# A helical minibinder against a DUF6879 protein

The starting design is a 65-residue minibinder that lays two helices against a DUF6879 domain-containing protein from Pilimelia anulata.

Target sequence: MLHEVDRDEFVARYSAIEREWVHMELRDFYGVPGDFEAFAQWRRGEPVDNSYLDDWHALVSRLSGEGKSLRRIKVVCEPLGEYHRFSYETIDDIVRAGEPTRWCGRDKLTALRLPATDFYVLDQRTAMFLHYDGQGVVSKRLVTEDPELVRFCRAVFEDVWPLATDHHDYRPRI

Starting binder: MSEKEIAKRILLKIHRALQDMSMGAYEIIILRAKKGKGPPEPTKELLKELKEAKKIVRELYKELS

In silico complex, binder last:
């Protein structure tokens, strides 16, 4: 059964993993209509203030240092839109901190069944979903421990992972 | 290229270098976590100082724009 949680509980859950997460991002645009400050700086060619990522960076560093596995897939339309060009340049620091990230062109997934939205699977026991409104802002966070949903999400991630390209080998068409 | 544009390119390089130093400090945090320990206090202080230095570089870049 899916149930809604707030941001703090969502964060607490992935912060408390015992062994691993897998994280699948399925959108070409997130979060801020037109002018998320870091994205706006990047668009202007300015030095980008990534300090909004400090807590995330510290978390990833701690978890990876503790030996936990943190894998991410970014499913994207190619050539990359502006948001993902920004993301491609920005995430190297997080990948180096210990969240290996692979990029997958959406065309490679034409016949694959996918969840409707971004998700985490934590410790092979919990699936968590981020739903977005029409402006790309998170509107709802759902959690489930239903074994069928957890296995489905995990299997999707594992099916896509070998089709995806490691961040440091990825050369995006722009 | 104008002196203004050269200075702005230099500031971008400085900002990137400061960010790379922050990454080094996070590597220390990772190594400590492998031993079951929290971040050393000097490492936390270094991250704080690097954050301030990056802010100053961004402010100077803005002044040249």
């Amino acid at each position: 059964m899916l149930h809604e949680v707030d941001r703090d509980e969502f964060v607490a859950r992935y912060s408390a993993i015992e062994r691993e997460w897998v994280h699948m991002e399925l959108r070409d645009f997130y979060g801020v209509p037109g002018d998320f400050e870091a994205f706006a700086q990047w668009r202007r060619g300015e030095p980008v203030d990534n300090s909004y990522l400090d807590d995330w960076h510290a978390l990833v560093s701690r978890l990876s240092g503790e030996g936990k596995s943190l894998r991410r897939i970014k499913v994207v339309c190619e050539p990359l839109g502006e948001y993902h060009r920004f993301s491609y340049e920005t995430i190297d620091d997080i990948v180096r901190a210990g969240e290996p990230t692979r990029w997958c062109g959406r065309d490679k997934l034409t016949a694959l069944r996918l969840p409707a939205t971004d998700f985490y699977v934590l410790d092979q026991r919990t699936a968590m979903f981020l739903h977005y409104d029409g402006q790309g802002v998170v509107s709802k966070r759902l959690v489930t421990e239903d074994p069928e949903l957890v296995r489905f999400c995990r299997a999707v991630f594992e099916d896509v992972w070998p089709l995806a390209t490691d961040h440091h080998d990825y050369r995006p068409r722009i | 290229m104008s002196e203004k544009e050269i200075a702005k390119r230099i500031l971008l390089k400085i900002h990137r270098a400061l960010q790379d130093m922050s990454m080094g400090a996070y590597e220390i945090i990772i190594l400590r976590a492998k031993k079951g320990k929290g971040p050393p206090e000097p490492t936390k202080e270094l991250l704080k100082e690097l954050k301030e230095a990056k802010k100053i570089v961004r402010e100077l870049y803005k002044e040249l724009s």

Binder helix 1 runs from the target loop around Pro47, past Asp93 and Arg96, to the helical surface between His57 and Gly65. Helix 2 meets the same loop and pairs basic side chains with target Asp49 and Asp54. All structures here, and all gains, losses and neutral effects, are computed rather than measured. Each trial changes the baseline, the best binder so far, and only changes that rank higher are kept.

## The target loop and the far end of helix 1

Trial 1, p.Ile30Val + p.Arg58Gln, ranks far lower. In the baseline, binder Ile30 rests against target Ser61 and Ala97, while Arg58 on helix 2 forms a salt bridge with target Asp49. Valine shortens the first side chain and glutamine neutralizes the second, but the variant has no reliable pose to show which matters.

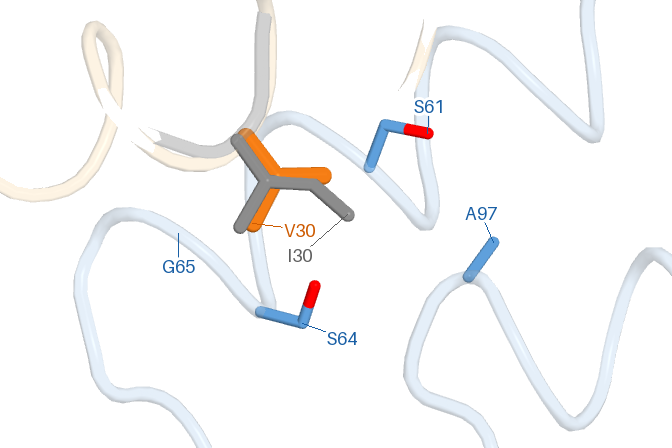
The p.Ile30Val change, overlaid on the earlier pose, with the old side chain gray, the new one orange and target Ser61, Ser64, Gly65 and Ala97 blue. Here and below, any dashes link polar atoms that lie close in one sampled model; some don't hold up in repeat predictions, and the text doesn't count them.

In trial 2, p.Ala33Val + p.Arg58Lys, predicted binding is reduced. Binder Val33 still meets target Gly65, though neighbouring Lys34 loses its packing there. Binder Lys58 gives up target Pro47 and Asp49 and only grazes Ser51, suggesting that positive charge alone cannot replace arginine's reach and shape.

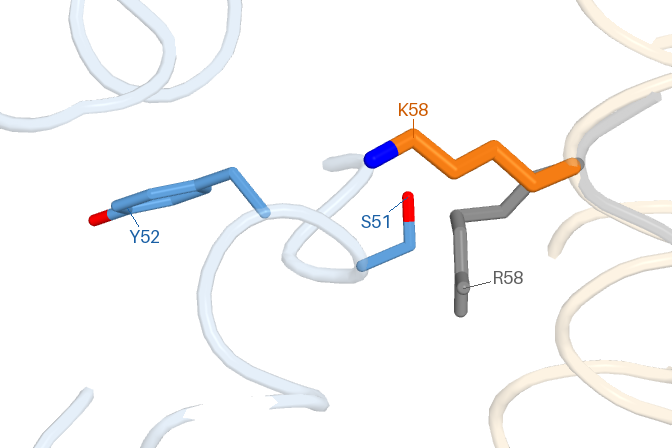
The p.Arg58Lys change near target Ser51 and Tyr52, with the old binder overlaid on the new pose.

Trial 3, p.Leu12Tyr + p.Gln19Tyr, gives a large predicted loss. On helix 1, Leu12 normally lies against target Glu46 and Pro47, and Gln19 hydrogen-bonds to target Asp93. The rings may be too bulky, although the variant cannot be placed with confidence.

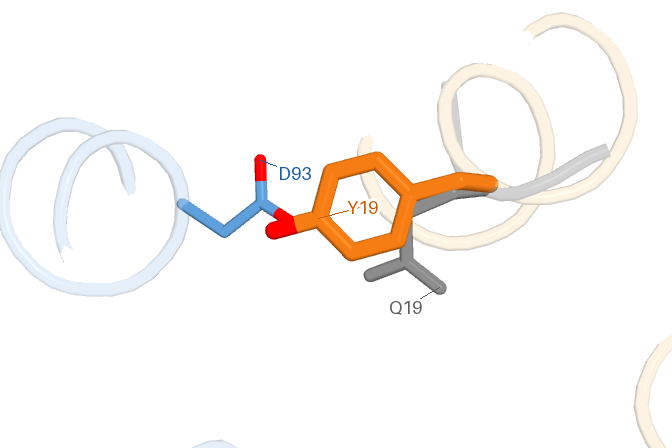
The p.Gln19Tyr change beside target Asp93, overlaid on the earlier pose.

Trial 4, p.Tyr26Phe + p.Tyr61Phe, ranks higher and becomes the baseline. Binder Phe26 keeps target His57 but leaves Ala58. Binder Phe61 stays on target Glu46 and Pro47, losing the hydrogen bond to the Gly45 backbone. Elsewhere, binder Asp20 gains a salt bridge with target Arg96. The rings seem more useful than their hydroxyls, though neither change is isolated.

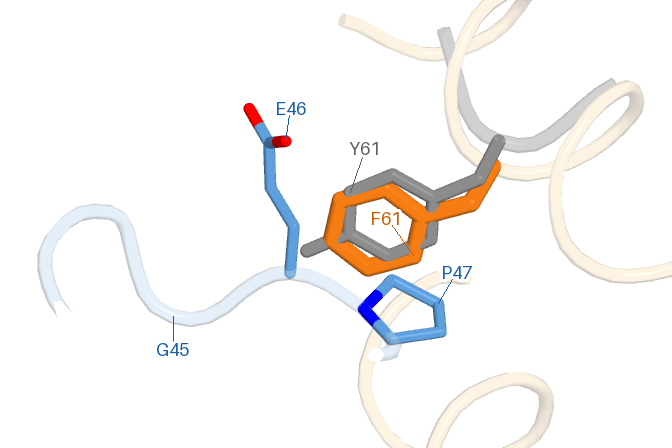
The p.Tyr61Phe change with target Gly45, Glu46 and Pro47.

Trial 5, p.Leu12Met + p.Phe26Pro, is predicted to diminish binding sharply. Methionine puts a more flexible chain by the target loop, while proline removes the ring from target His57 and probably distorts helix 1. No dependable pose emerges.

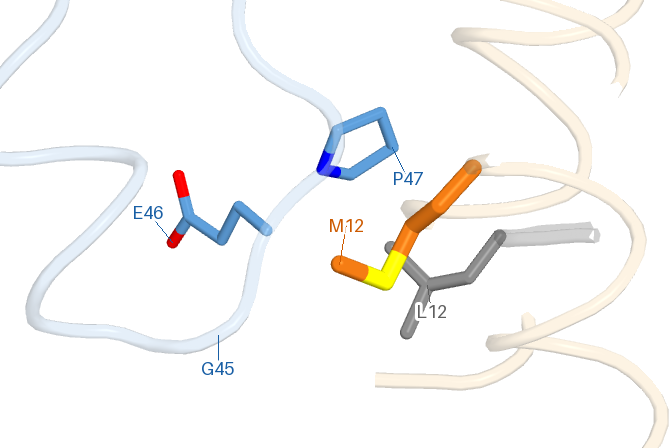
The p.Leu12Met change near target Gly45, Glu46 and Pro47, overlaid on the earlier pose.

With p.Arg58Tyr + p.Phe61Arg, trial 6 ranks far lower. Helix 2 loses the charge paired with target Asp49 and trades the ring on target Pro47 for a flexible cation. Either could explain why the binder finds no convincing placement.

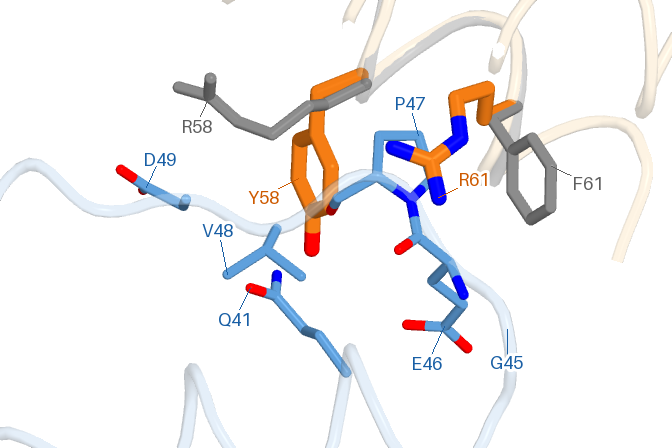
The p.Arg58Tyr + p.Phe61Arg changes near target Glu46, Pro47 and Asp49, overlaid on the earlier pose.

Trial 7, p.Lys51Arg + p.Phe61Trp, is predicted to boost binding, and both changes carry forward. Binder Lys51 only brushes target Asp54 in the baseline, whereas Arg51 forms a salt bridge with it and meets target Ser51, plausibly through longer reach. Binder Trp61 still covers target Glu46 and Pro47. The pose shifts: binder His15 hydrogen-bonds to the target Val48 backbone and binder Phe26 adds target Asp54 and Ala58, while binder Asp20 loses its salt bridge.

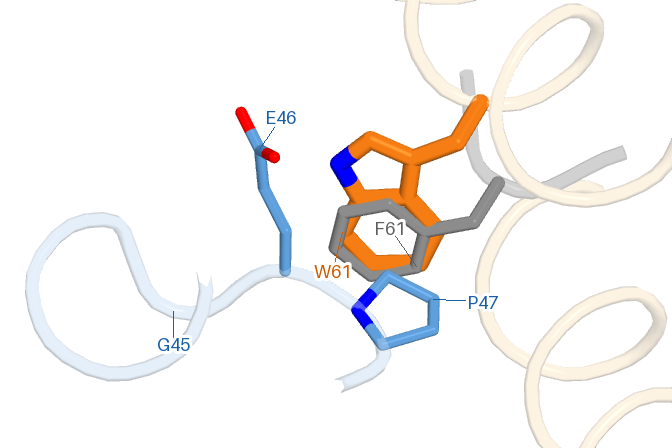
The p.Phe61Trp change with target Gly45, Glu46 and Pro47.

## The target helix from Asp54 to Gly65

Trial 8, p.Ala33Met + p.Lys34Asn, greatly underperforms in silico. Binder Ala33 sits against target Arg62 and Gly65, and binder Lys34 shares a backbone hydrogen bond with that glycine. So close an approach may leave no room for methionine, but the variant's pose is too uncertain to tell.

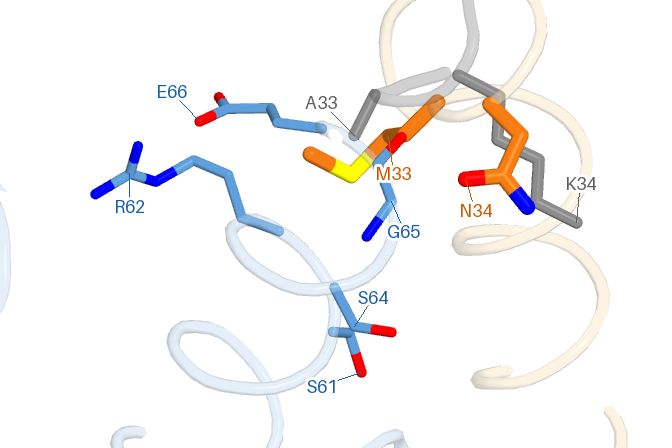
The p.Ala33Met + p.Lys34Asn changes with target Ser61, Arg62, Ser64, Gly65 and Glu66.

For trial 9, p.Phe26Glu + p.Arg58Gly, the predicted loss is large. A carboxylate replaces the ring lying on target Asp54, His57 and Ala58, inviting repulsion from the aspartate. Glycine removes the partner of target Asp49 and may loosen helix 2. The complex has no well-defined arrangement.

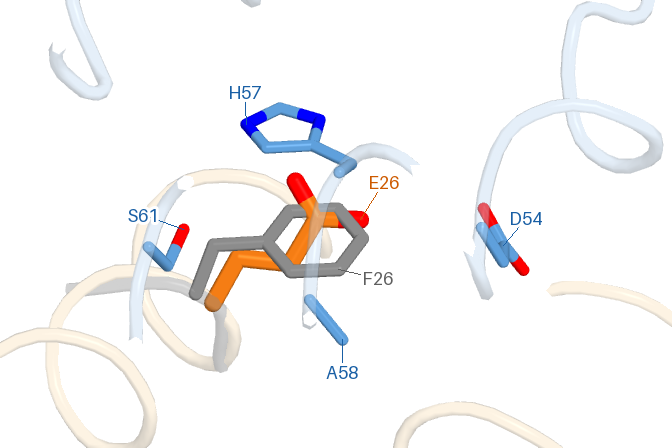
The p.Phe26Glu change near target Asp54, His57 and Ala58, overlaid on the earlier pose.

Trial 10, p.Ile6Glu + p.Phe26Tyr, ranks lower. Binder position 6 has no stable target contact either way. Binder Tyr26 trades target Asp54 for Ser61, and binder Ile29 loses target Ala58 and Ser61. The hydroxyl may disturb this packing, though Glu6 could act through the binder's fold.

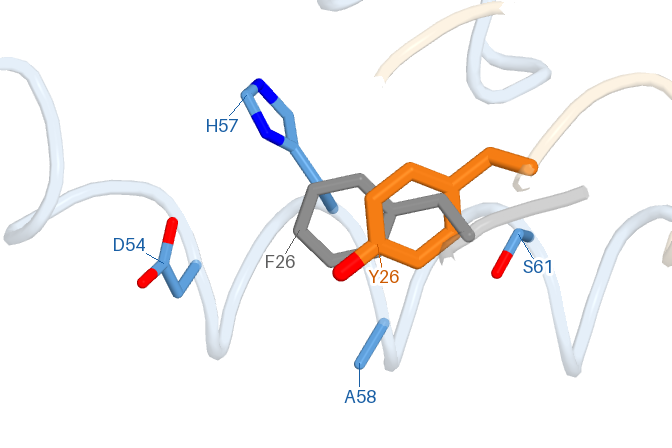
The p.Phe26Tyr change with target Asp54, His57, Ala58 and Ser61.

In trial 11, p.Met23Ala + p.Leu47His, predicted binding is greatly reduced. Binder Met23 spans target His57 and Asp93, while Leu47 on helix 2 merely skims target Asp54. Alanine probably leaves a gap and histidine adds polarity, but no trustworthy pose separates their effects.

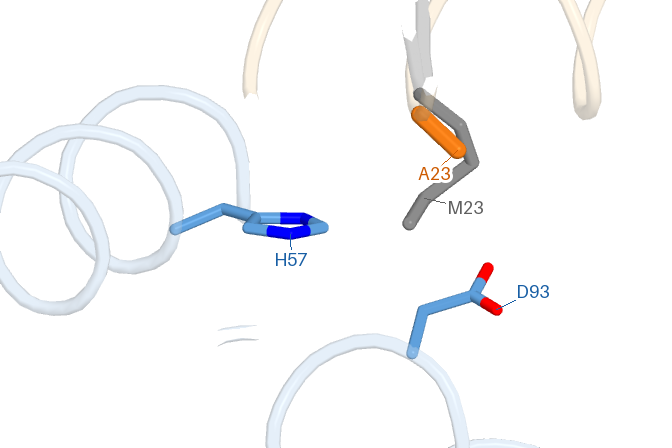
The p.Met23Ala change near target His57 and Asp93, overlaid on the earlier pose.

Trial 12, p.Phe26Tyr + p.Arg51Tyr, ranks far lower and cannot be reliably placed. The hydroxyl returns near target His57, and helix 2 loses the charge paired with target Asp54. The steeper fall than in trial 10 hints that binder Arg51 matters.

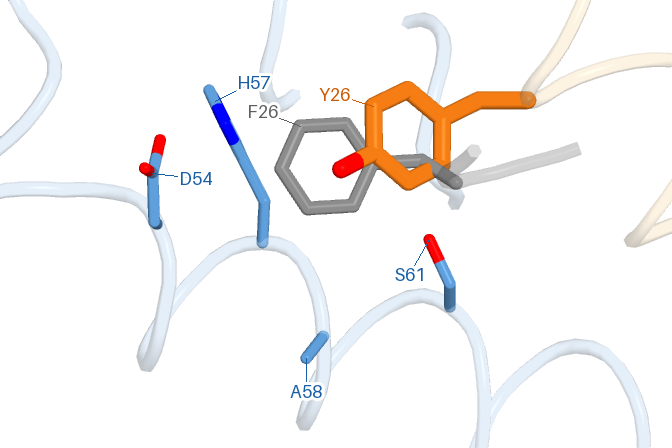
The p.Phe26Tyr change beside target Asp54, His57, Ala58 and Ser61.

## The middle of helix 1 and the loop-facing side of helix 2

Trial 13, p.Gln19Val + p.Arg58Leu, brings a large predicted loss. Binder Gln19 has no persistent contact in this baseline, but valine suits a helix less well, and leucine cannot pair with target Asp49. The resulting pose is uncertain.

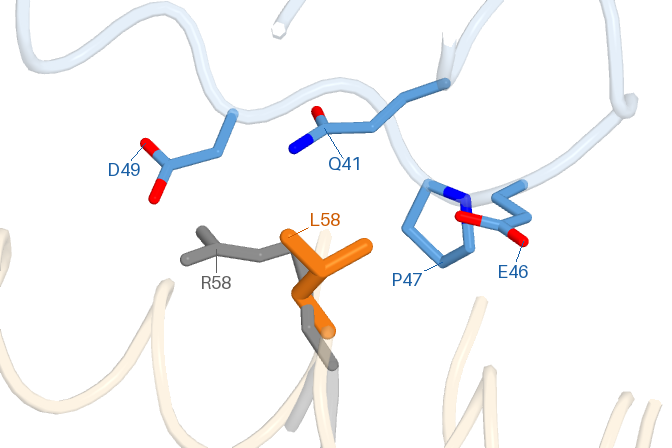
The p.Arg58Leu change near target Gln41, Glu46, Pro47 and Asp49, overlaid on the earlier pose.

Trial 14, p.Phe26His + p.Leu47Phe, underperforms in silico. In a shifted pose, binder His26 leaves target Asp54 and hydrogen-bonds to Ser61, while binder Phe47 makes no lasting contact. Binder Arg16 and Asp20 regain salt bridges, which apparently do not offset losses such as binder Ile29's packing against target Ala58 and Ser61.

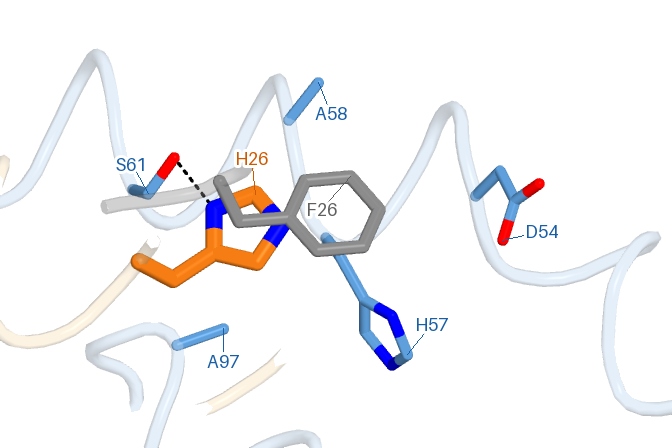
The p.Phe26His change with target Asp54, His57, Ala58, Ser61 and Ala97.

With p.Gln19Phe + p.Ile29Leu, trial 15 ranks far lower. Phenylalanine adds bulk at a position without steady contact, and leucine moves the branch point of a side chain fitted against target Ala58, Ser61 and Arg62. Without a credible pose, the cause stays open.

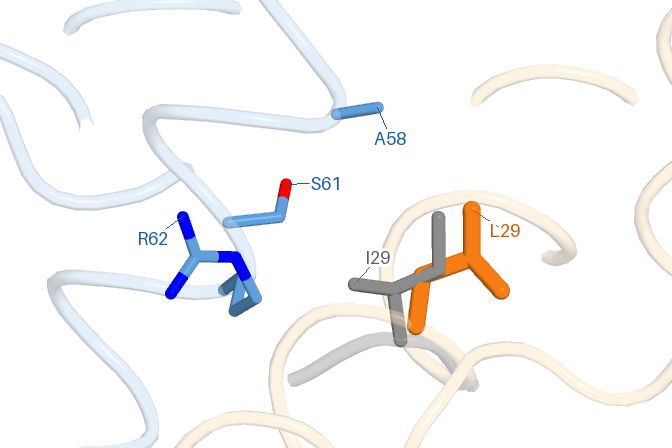
The p.Ile29Leu change near target Ala58, Ser61 and Arg62, overlaid on the earlier pose.

Trial 16, p.Lys54Ala + p.Trp61Phe, is predicted to diminish binding greatly. Binder Ala54 loses the lysine's contact with target Asp49, while binder Phe61 stays on the loop and adds target Gly45. The pose shifts, with binder Gln19 gaining hydrogen bonds to the target backbone and Ile29 losing packing. Removing positive charge near the aspartate may contribute.

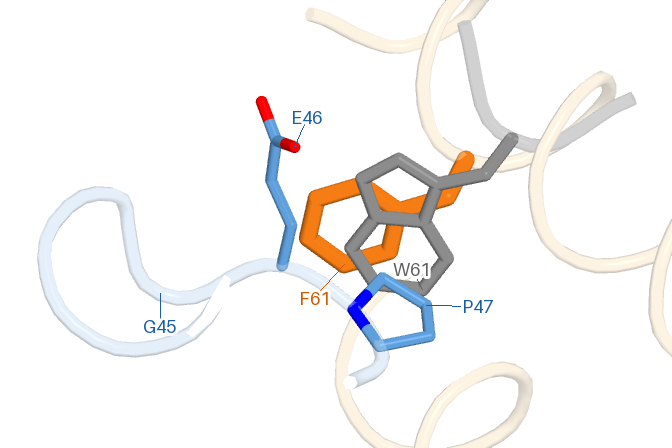
The p.Trp61Phe change with target Gly45, Glu46 and Pro47.

## Helix 1 opposite target Ser61 and Gly65

In trial 17, p.Gln19Glu + p.Lys34Ile, predicted binding is sharply reduced. Binder Ile34 preserves the packing and backbone bond to target Gly65. Binder Glu19 now grazes target Val48 and Asn50, while binder His15 loses its hydrogen bond and Lys54 its loop contact. Added negative charge may suit this acidic region poorly.

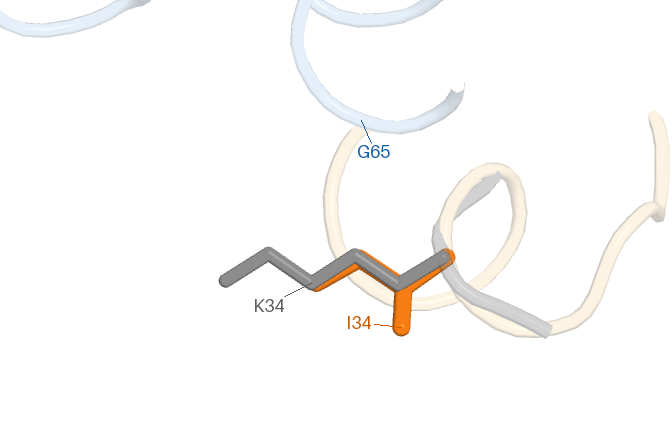
The p.Lys34Ile change beside target Gly65.

Trial 18, p.Ile30Asn + p.Trp61Phe, gives a predicted gain and becomes the baseline. Binder Asn30 leaves target Ala97 but stays against Ser61 and hydrogen-bonds to its backbone, a role well suited to an amide. Binder Phe61 keeps the loop packing. Binder Arg16 and Asp20 regain salt bridges with target Asp93 and Arg96, though the arginines come close and binder Lys54 leaves target Asp49. Since p.Trp61Phe is tolerated here, p.Lys54Ala looks the likelier cause in trial 16, but its lost contact alone cannot explain that result.

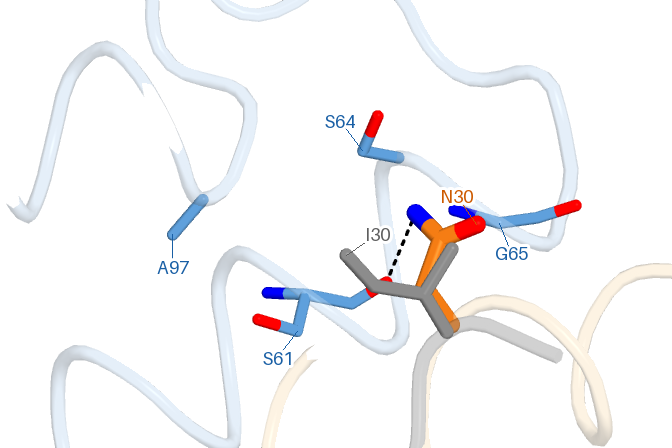
The p.Ile30Asn change with target Ser61, Ser64, Gly65 and Ala97.

Trial 19, p.Phe26His + p.Asn30Leu, ranks far lower. Binder His26 no longer holds target Asp54, His57 or Ala58. Binder Leu30, whose side chain cannot hydrogen-bond, moves from target Ser61 to Ser64. Together they appear to loosen the fit along this target helix.

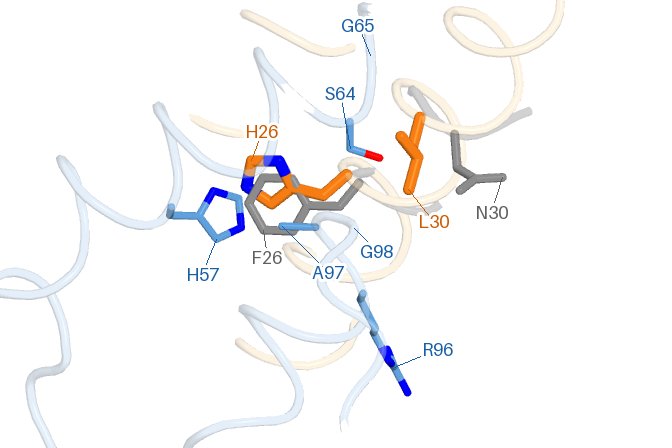
The p.Phe26His + p.Asn30Leu changes near target His57, Ser64, Gly65 and Ala97, with the old binder overlaid on the new pose.

## The whole interface

The best design comes from trial 18 and ranks far higher than the start, from which it differs by p.Tyr26Phe + p.Ile30Asn + p.Lys51Arg + p.Tyr61Phe.

Final binder: MSEKEIAKRILLKIHRALQDMSMGAFEIINLRAKKGKGPPEPTKELLKELREAKKIVRELFKELS

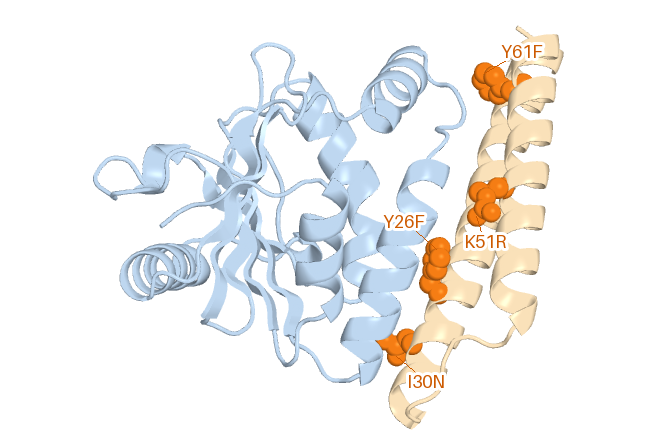
The final complex, with the target pale blue, the binder pale orange and side chains that differ from the start as orange spheres.

At the target loop, the predictions favor an aromatic ring at binder position 61, joining binder Leu12 and His15 around target Pro47. They favor arginines at binder positions 51 and 58, facing target Asp54 and Asp49, with binder Lys54 retained. Around target Asp93 and Arg96, the favored design supplies charged Arg16 and Asp20, a neutral amide at Gln19 and a long nonpolar Met23.

Along the target helix, they favor binder Phe26 and Ile29 for packing, Asn30 for hydrogen bonding, and a small Ala33 where the backbone of Lys34 approaches target Gly65. Because the changes come in pairs, these individual preferences remain inferences. The predictions argue against replacing binder Arg58 or Gln19, putting a polar residue or proline at position 26, shortening Met23 or enlarging Ala33.